Target, orotate phosphoribosyltransferase: MSKSASRARLFEIIRRRSFGRGEVTLASGRKSDFYFNLKPTMLDPEGATLLAELTYEALKDDNLDFIGGLEMGAVPLAGALAQISWIKGHPIAAFFVRKKPKEHGAKLAIEGLPRGETLQGKRVVIVEDVTTTGGSAMKAVESVRETGAEVVLVLTMVDREEGATDTFGAAGLPFRSLYKASEFLKA

Starting binder, a nanobody (VHH): EVQLVESGGGLVQPGGSLRLSCAASGFTFSSYLMSWVRQAPGKGLEWVSYITDNGRDINYADSVKGRFTISRDNSKNTLYLQMNSLRAEDTASYYCARRDKYSPGFDVWGQGTLVTVSS

Predicted structure:
Amino acid sequence: MSKSASRARLFEIIRRRSFGRGEVTLASGRKSDFYFNLKPTMLDPEGATLLAELTYEALKDDNLDFIGGLEMGAVPLAGALAQISWIKGHPIAAFFVRKKPKEHGAKLAIEGLPRGETLQGKRVVIVEDVTTTGGSAMKAVESVRETGAEVVLVLTMVDREEGATDTFGAAGLPFRSLYKASEFLKA
Amino acid sequence: EVQLVESGGGLVQPGGSLRLSCAASGFTFSSYLMSWVRQAPGKGLEWVSYITDNGRDINYADSVKGRFTISRDNSKNTLYLQMNSLRAEDTASYYCARRDKYSPGFDVWGQGTLVTVSS
């Protein structure tokens, strides 16, 4: 299946399983007339496969060591990507960042590495399932950078087009998306 | 000494075009993401655009998308910004900036070049 055909097929899966219209209140407290929940697509066998393949194609030329992001949304993506990258011959290992600190004022913990190992000196991509302002991903970026890793880029499955480009641009972070919300709104 | 030197600013009428250049020296230009950042009189810094070291990733602020084009020539150590369909709101000092690989933001800045869009 061509990349264009795979992207079109995955678009339909996301539209059917993960996209909805109607007034909702987002976790931020803001109102919206649409929503995305990528988990039904990420946990569907065809959806998971297409997401992993398209993500791999987007990342394969960036010389990356690790993929990860904030739990829980990034976890299925990171795991599936690690598997596909091995099969394709360009291994990228996975990790995730905990959503809350262990203690007051503590930085977010990084999980998935053997005891005593860190991301120091590694080239890392941060992934999200759905990106709004970019604030959540920036917290994961900060935690990863504190280990001495280089965050090469941020990749989201769906960009809601709510300011993330400016957020990451001001921070000097390349930001890519597989899809933009506007694609689903016009369909 | 690490330096970034902008040029190409000036006075232009609304709807006009300008091309900014940024000459880099003292570091391996081809290894760095580069940005344009602007500051309107009396305002804060506003990120405009970036281009990665190899040119694979380019993004623009919504305020300039479709009108501005960033590019680079690694063989000449030069960053460019083509500005078309200029508006009064584009009046600002334009800075070339180098990304810090390990800290948030930018660690080397040029002196800036002034762009004034006025009738």
């Amino acid at each position: 299946m061509s990349k264009s055909a795979s992207r079109a097929r995955l678009f339909e899966i996301i539209r059917r399983r993960s996209f909805g219209r109607g007034e909702v209140t987002l976790a931020s407290g803001r109102k919206s007339d649409f929503y995305f929940n990528l988990k039904p697509t990420m946990l569907d066998p065809e959806g998971a496969t297409l997401l992993a393949e398209l993500t791999y194609e987007a990342l394969k030329d960036d010389n990356l060591d690790f993929i990860g992001g904030l739990e829980m949304g990034a976890v299925p993506l990171a795991g599936a990507l690690a598997q596909i990258s091995w099969i394709k011959g360009h291994p990228i290992a996975a990790f995730f960042v905990r959503k809350k600190p262990k203690e007051h004022g503590a930085k977010l913990a990084i999980e998935g590495l053997p005891r005593g190992e860190t991301l120091q000196g590694k080239r890392v991509v941060i992934v999200e399932d759905v990106t709004t302002t970019g604030g959540s991903a920036m917290k994961a970026v900060e935690s990863v950078r504190e280990t001495g890793a280089e965050v090469v880029l941020v990749l989201t499955m769906v960009d809601r087009e709510e300011g993330a480009t400016d957020t990451f641009g001001a921070a000097g972070l390349p930001f890519r998306s597989l899809y933009k919300a506007s694609e689903f709104l016009k369909a | 000494e690490v330096q970034l030197v902008e040029s190409g600013g000036g006075l232009v009428q609304p709807g006009g075009s300008l091309r900014l250049s940024c000459a880099a020296s003292g570091f391996t230009f081809s290894s760095y993401l580069m940005s344009w950042v602007r500051q309107a009189p009396g305002k804060g810094l506003e990120w405009v655009s970036y281009i990665t070291d190899n040119g694979r990733d380019i993004n623009y602020a919504d305020s300039v998308k479709g009108r501005f084009t960033i590019s680079r020539d690694n063989s000449k150590n030069t960053l460019y910004l083509q500005m078309n369909s200029l508006r009064a709101e584009d009046t600002a000092s334009y800075y070339c900036a180098r990304r810090d690989k390990y800290s948030p933001g930018f660690d080397v800045w040029g002196q800036g070049t002034l762009v004034t869009v006025s009738s």

Residues are numbered sequentially along each chain, not by an antibody scheme. All structures and binding outcomes here are computed by a model, and none is measured.

The site on the target comprises helical residues (Met138, Arg145, Thr165, Asp166 and Gly169 to Ala171), loop residues (Asp61, Asp62 and Gly172 to Pro174) and the strand residues Phe175 and Arg176. In the starting design, the binder's framework Trp47 lies against the helix bearing target Gly169, and Leu33 of CDR1 meets target Pro174. CDR2 covers the target from Leu173 to Arg176, while CDR3 sits beside target Ala171 and Gly172.

## Round 1: S103T

Binder Ser103, in CDR3, grazes target Arg145. With S103T, predicted binding is essentially unchanged, and the starting design remains the current lead. Threonine makes the same marginal contact, so its extra methyl group appears to add little.

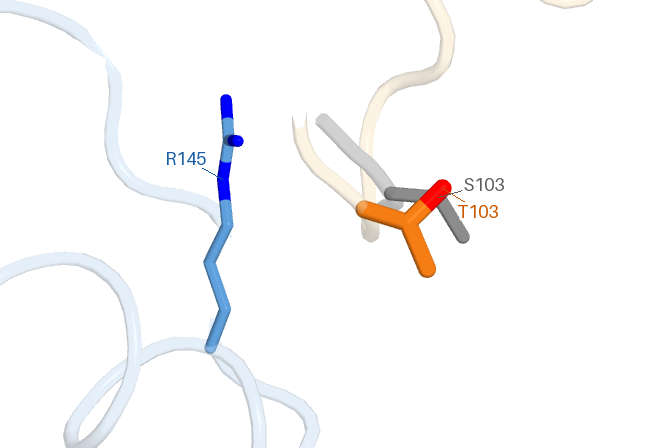
S103T beside target Arg145, with the old side chain in gray, the new one in orange and the target in blue. These views use one predicted model apiece and draw its polar contacts as dashes; the description keeps to bonds found in a majority of the models.

## Round 2: F106S

F106S replaces a CDR3 phenylalanine that rests on target Gly172. The variant is predicted to bind worse and is set aside. Ser106 has no lasting target contact. The backbone hydrogen bond between binder Gly105 and target Ala171 is also lost, although binder Arg99 gains one to that alanine's backbone. Glycine leaves the main chain exposed, and a flat ring probably covers it better than serine can.

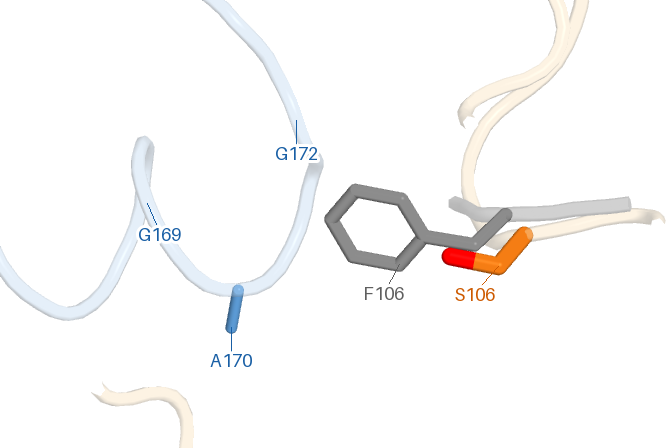
F106S with target Gly169, Ala170 and Gly172.

## Round 3: Y50Q

In CDR2, Tyr50 lies against target Gly169, Leu173 and Pro174 and hydrogen-bonds to the backbone of Phe175. Y50Q is computed to be strongly unfavorable and is dropped. The variant cannot be placed reliably on the target, so its contacts are unknown. Glutamine can form hydrogen bonds but presumably cannot replace the ring's broad packing surface.

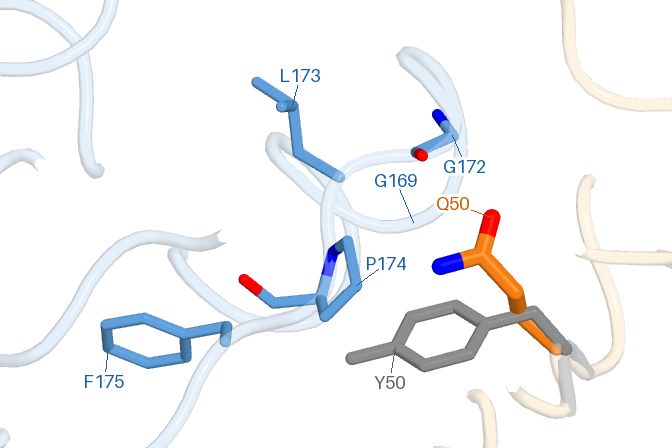
Y50Q laid onto the earlier design's pose, with target Gly169 and Gly172 to Phe175.

## Round 4: F106Y

F106Y adds a hydroxyl to the CDR3 ring that covers target Gly172. Predicted affinity is higher, and this variant becomes the current lead. Tyr106 keeps that contact, extends it to target Ala170 and hydrogen-bonds to the backbone of target Gly169. The gain likely comes from pairing an exposed main-chain group while preserving the aromatic packing.

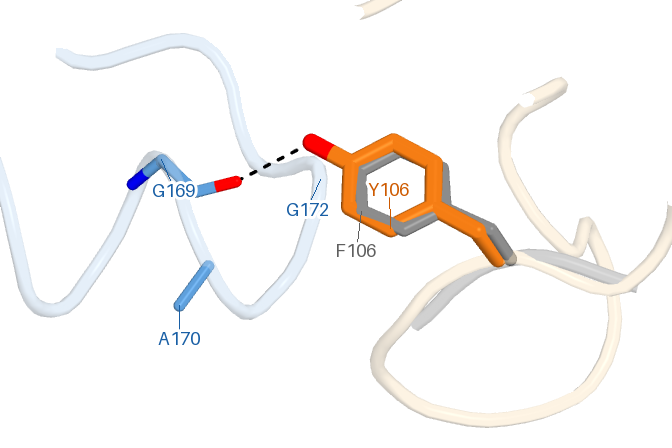
F106Y with target Gly169, Ala170 and Gly172.

## Round 5: D57E

Binder Asp57, in CDR2, contacts target Pro174 and forms a salt bridge with target Arg176. D57E scores far below the current lead and is discarded. Glu57 retains the salt bridge but leaves Pro174, and neighboring binder Arg56 loses its salt bridge to target Asp62 while moving away from the like charge of Arg176. The extra methylene seems to disturb a closely spaced network of charges.

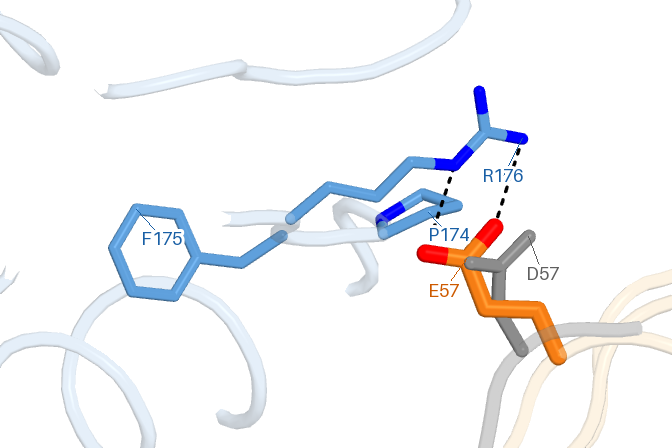
D57E with target Pro174, Phe175 and Arg176.

## Round 6: K101R

K101R alters a CDR3 lysine that has no persistent contact with the target. The change is computed to be neutral and is not kept. Arg101 does not engage the target either, which probably explains why the two cations fare alike.

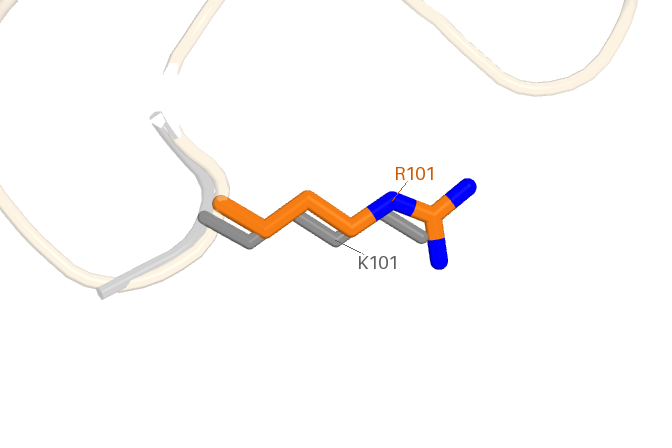
K101R, with no target residue near enough to be drawn.

## Round 7: S103K

In the current lead, the backbone of binder Ser103 hydrogen-bonds to target Arg145. With S103K, predicted binding is improved, and the change is carried forward alongside F106Y. Lys103 only brushes Arg145, a residue of like charge, so the contacts do not explain the gain.

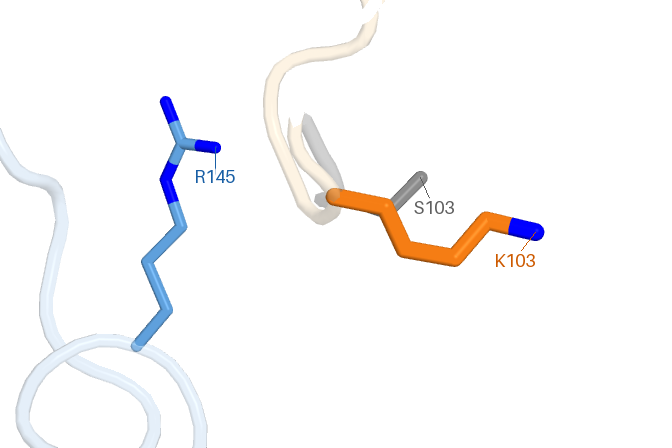
S103K beside target Arg145.

## Round 8: D57Q

D57Q puts a neutral amide in place of the CDR2 carboxylate that pairs with target Arg176. Predicted affinity is much lower, so Asp57 stays. Gln57 lies against Arg176 and hydrogen-bonds both to it and to the backbone of target Phe175, but the salt bridge is gone. Taken with D57E, this suggests that the position needs both a negative charge and a short side chain.

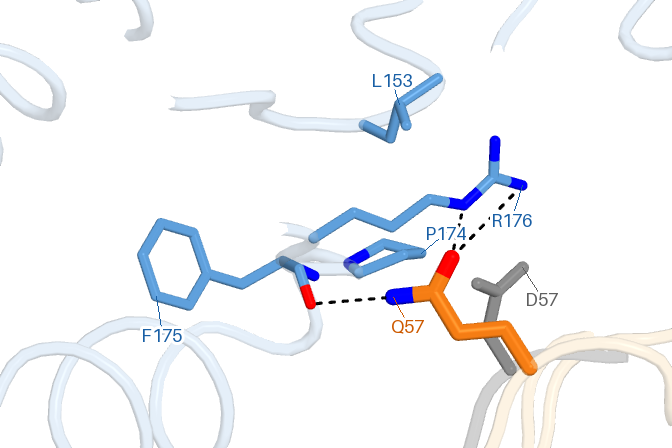
D57Q with target Leu153, Pro174, Phe175 and Arg176.

## Round 9: D53N

Binder Asp53, also in CDR2, makes no sustained contact with the target. D53N scores about level with the current lead, which is retained. Asn53 likewise finds no partner, so the charge at this position appears to matter little.

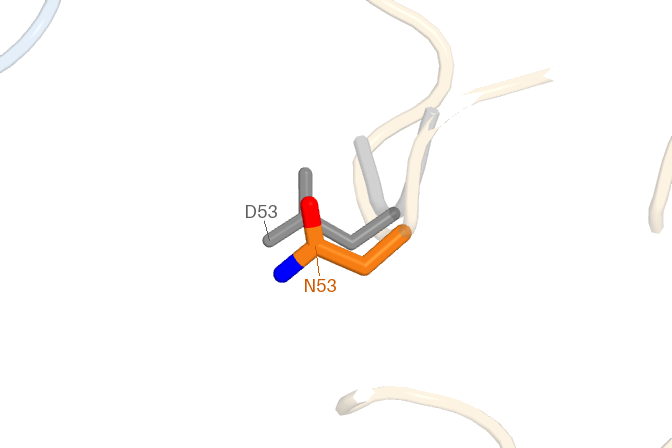
D53N, with no target residue within drawing range.

## Round 10: Y50D

Y50D substitutes a short acid for the CDR2 tyrosine that spans target Gly169, Leu173 and Pro174 and bonds to the Phe175 backbone. The variant is predicted to bind far worse and is not pursued. The model finds no dependable arrangement for the complex. As with glutamine, loss of the ring is the likely cause, and a charge against this largely nonpolar patch may add to the cost.

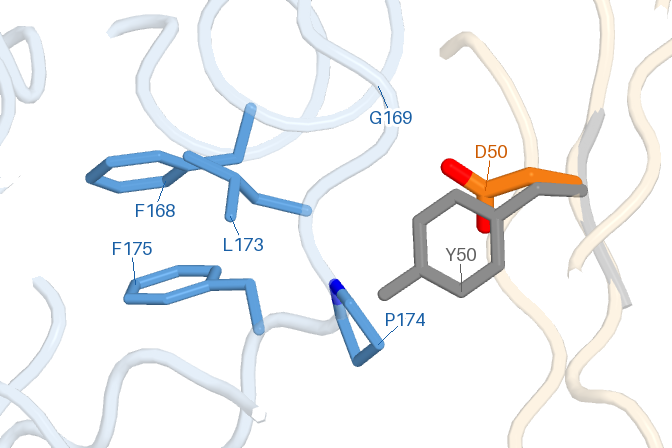
Y50D laid onto the earlier design's pose, with target Phe168, Gly169 and Leu173 to Phe175.

## Round 11: S35N

Binder Ser35, in CDR1, makes only glancing contact with target Gly169. Predicted binding is sharply reduced by S35N, and serine is kept. The variant's position on the target is uncertain, leaving no contacts to interpret. One possibility is that there is too little room here for a larger side chain.

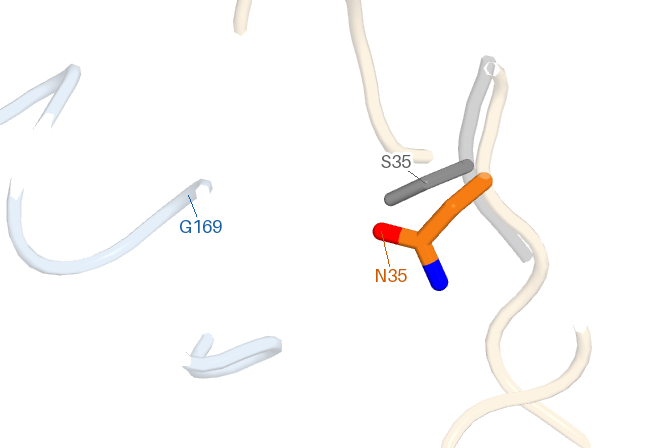
S35N near target Gly169.

## Round 12: Y106F

Binder Tyr106 now rests on target Ala170 and Gly172 and hydrogen-bonds to the backbones of Gly169 and Gly172. The reversion Y106F is computed to be unfavorable, and the current lead stands. Phe106 retains only the packing against Gly172, and a new contact between binder Arg56 and target Asp61 does not compensate. This mirrors round 4 and again points to the hydroxyl.

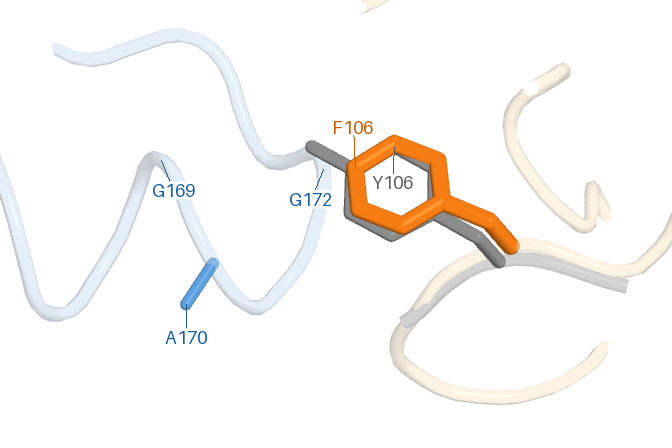
Y106F with target Gly169, Ala170 and Gly172.

## Round 13: N59T

Asn59 of CDR2 sits against target Thr165 and hydrogen-bonds to the backbone of target Phe175. With N59T, predicted affinity is far lower, and the change is dropped. Thr59 only skims those two residues. Its shorter, branched side chain probably cannot reach the strand backbone as the amide does.

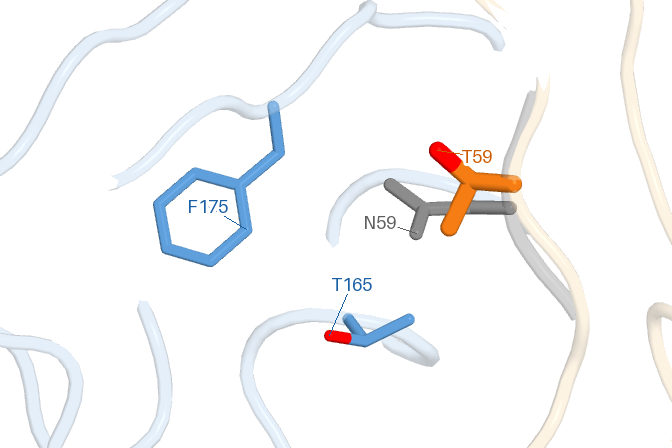
N59T with target Thr165 and Phe175.

## Round 14: R99K

In the current lead, Arg99 of CDR3 forms a salt bridge with target Glu150 and touches target Gly172. The R99K variant is predicted to bind better and becomes the current lead. Lys99 keeps the Gly172 contact but lacks the salt bridge, so the contacts offer no clear reason for the gain. The slimmer side chain may simply fit more easily beside the target loop.

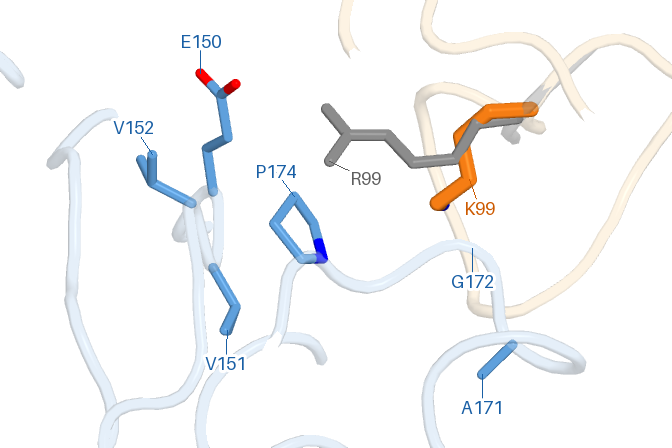
R99K with target Glu150 to Val152, Ala171, Gly172 and Pro174.

## Round 15: Y102P

Y102P replaces a CDR3 tyrosine whose backbone hydrogen-bonds to target Arg145. Predicted binding is about the same, and Tyr102 is retained. Pro102 makes the same bond, which suggests that this position contributes through its main chain and has little need of the aromatic ring.

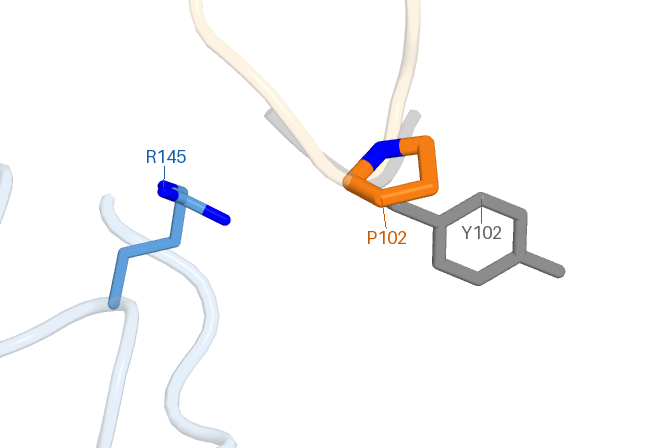
Y102P beside target Arg145.

## Round 16: Y106S

Y106S shrinks the CDR3 tyrosine that covers target Ala170 and Gly172 and bonds to the Gly169 and Gly172 backbones. The variant scores far below the current lead and is set aside. Ser106 holds no stable contact, binder Pro104 leaves target Met138 and Arg145, and binder Gly105 loses its bond to target Ala171. Binder Tyr102 gains contacts with target Ala149 and Glu150, while binder Asp62 nears the like-charged target Asp166. A hydroxyl apparently helps only when a ring positions it, and that ring may also steady the rest of CDR3.

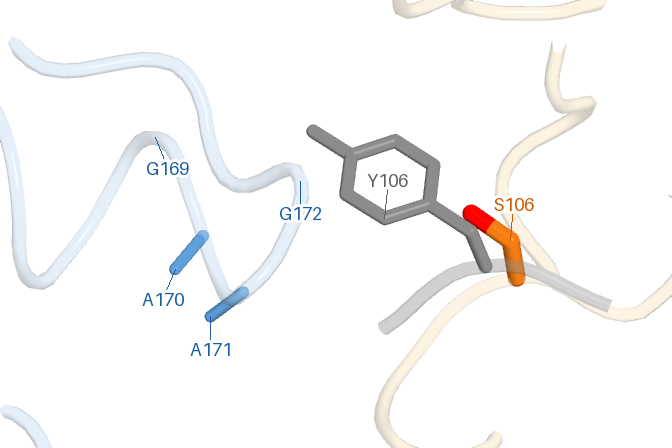
Y106S with target Gly169 to Ala171 and Gly172.

## The final design

The best design carries R99K/S103K/F106Y and is predicted to bind far better than the starting nanobody.

Final sequence: EVQLVESGGGLVQPGGSLRLSCAASGFTFSSYLMSWVRQAPGKGLEWVSYITDNGRDINYADSVKGRFTISRDNSKNTLYLQMNSLRAEDTASYYCARKDKYKPGYDVWGQGTLVTVSS

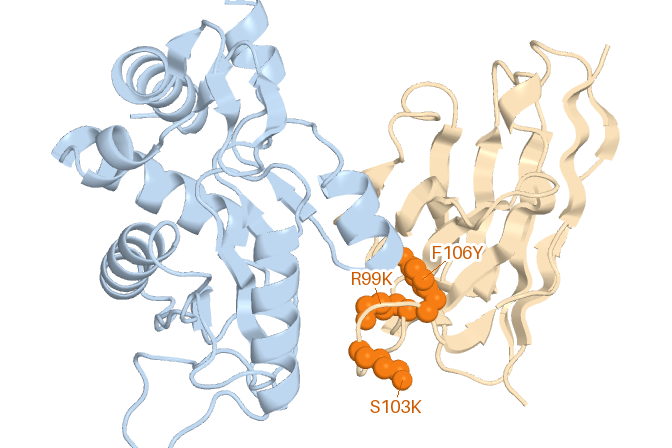
The whole final complex, with the target in pale blue, the binder in pale orange and the side chains of R99K/S103K/F106Y as orange spheres.

## What the predictions favor

The predictions favor a binder that covers the target from Gly169 to Phe175 with aromatic rings and hydrogen-bonds to its exposed backbone. Binder Tyr50 and Tyr106 each do both. At position 106, tyrosine is preferred to phenylalanine, and phenylalanine to serine. Along the target strand, binder Asn59 supplies an amide for the Phe175 backbone, and binder Asp57 a short acid for Arg176. Binder Leu33, Trp47, Thr52, Arg56, Pro104 and Gly105 also line the modelled interface, but their preferences are untested.

Lysine is favored over arginine at binder position 99 and over serine at 103, for reasons the contacts leave open. The changes tried at binder positions 53, 101 and 102, where the side chains make little or no contact in the final design, are computed to be neutral. The predictions argue against removing the ring at 50 or 106, lengthening Asp57 with or without its charge, shortening Asn59 and enlarging Ser35, even though several of these changes look conservative in sequence.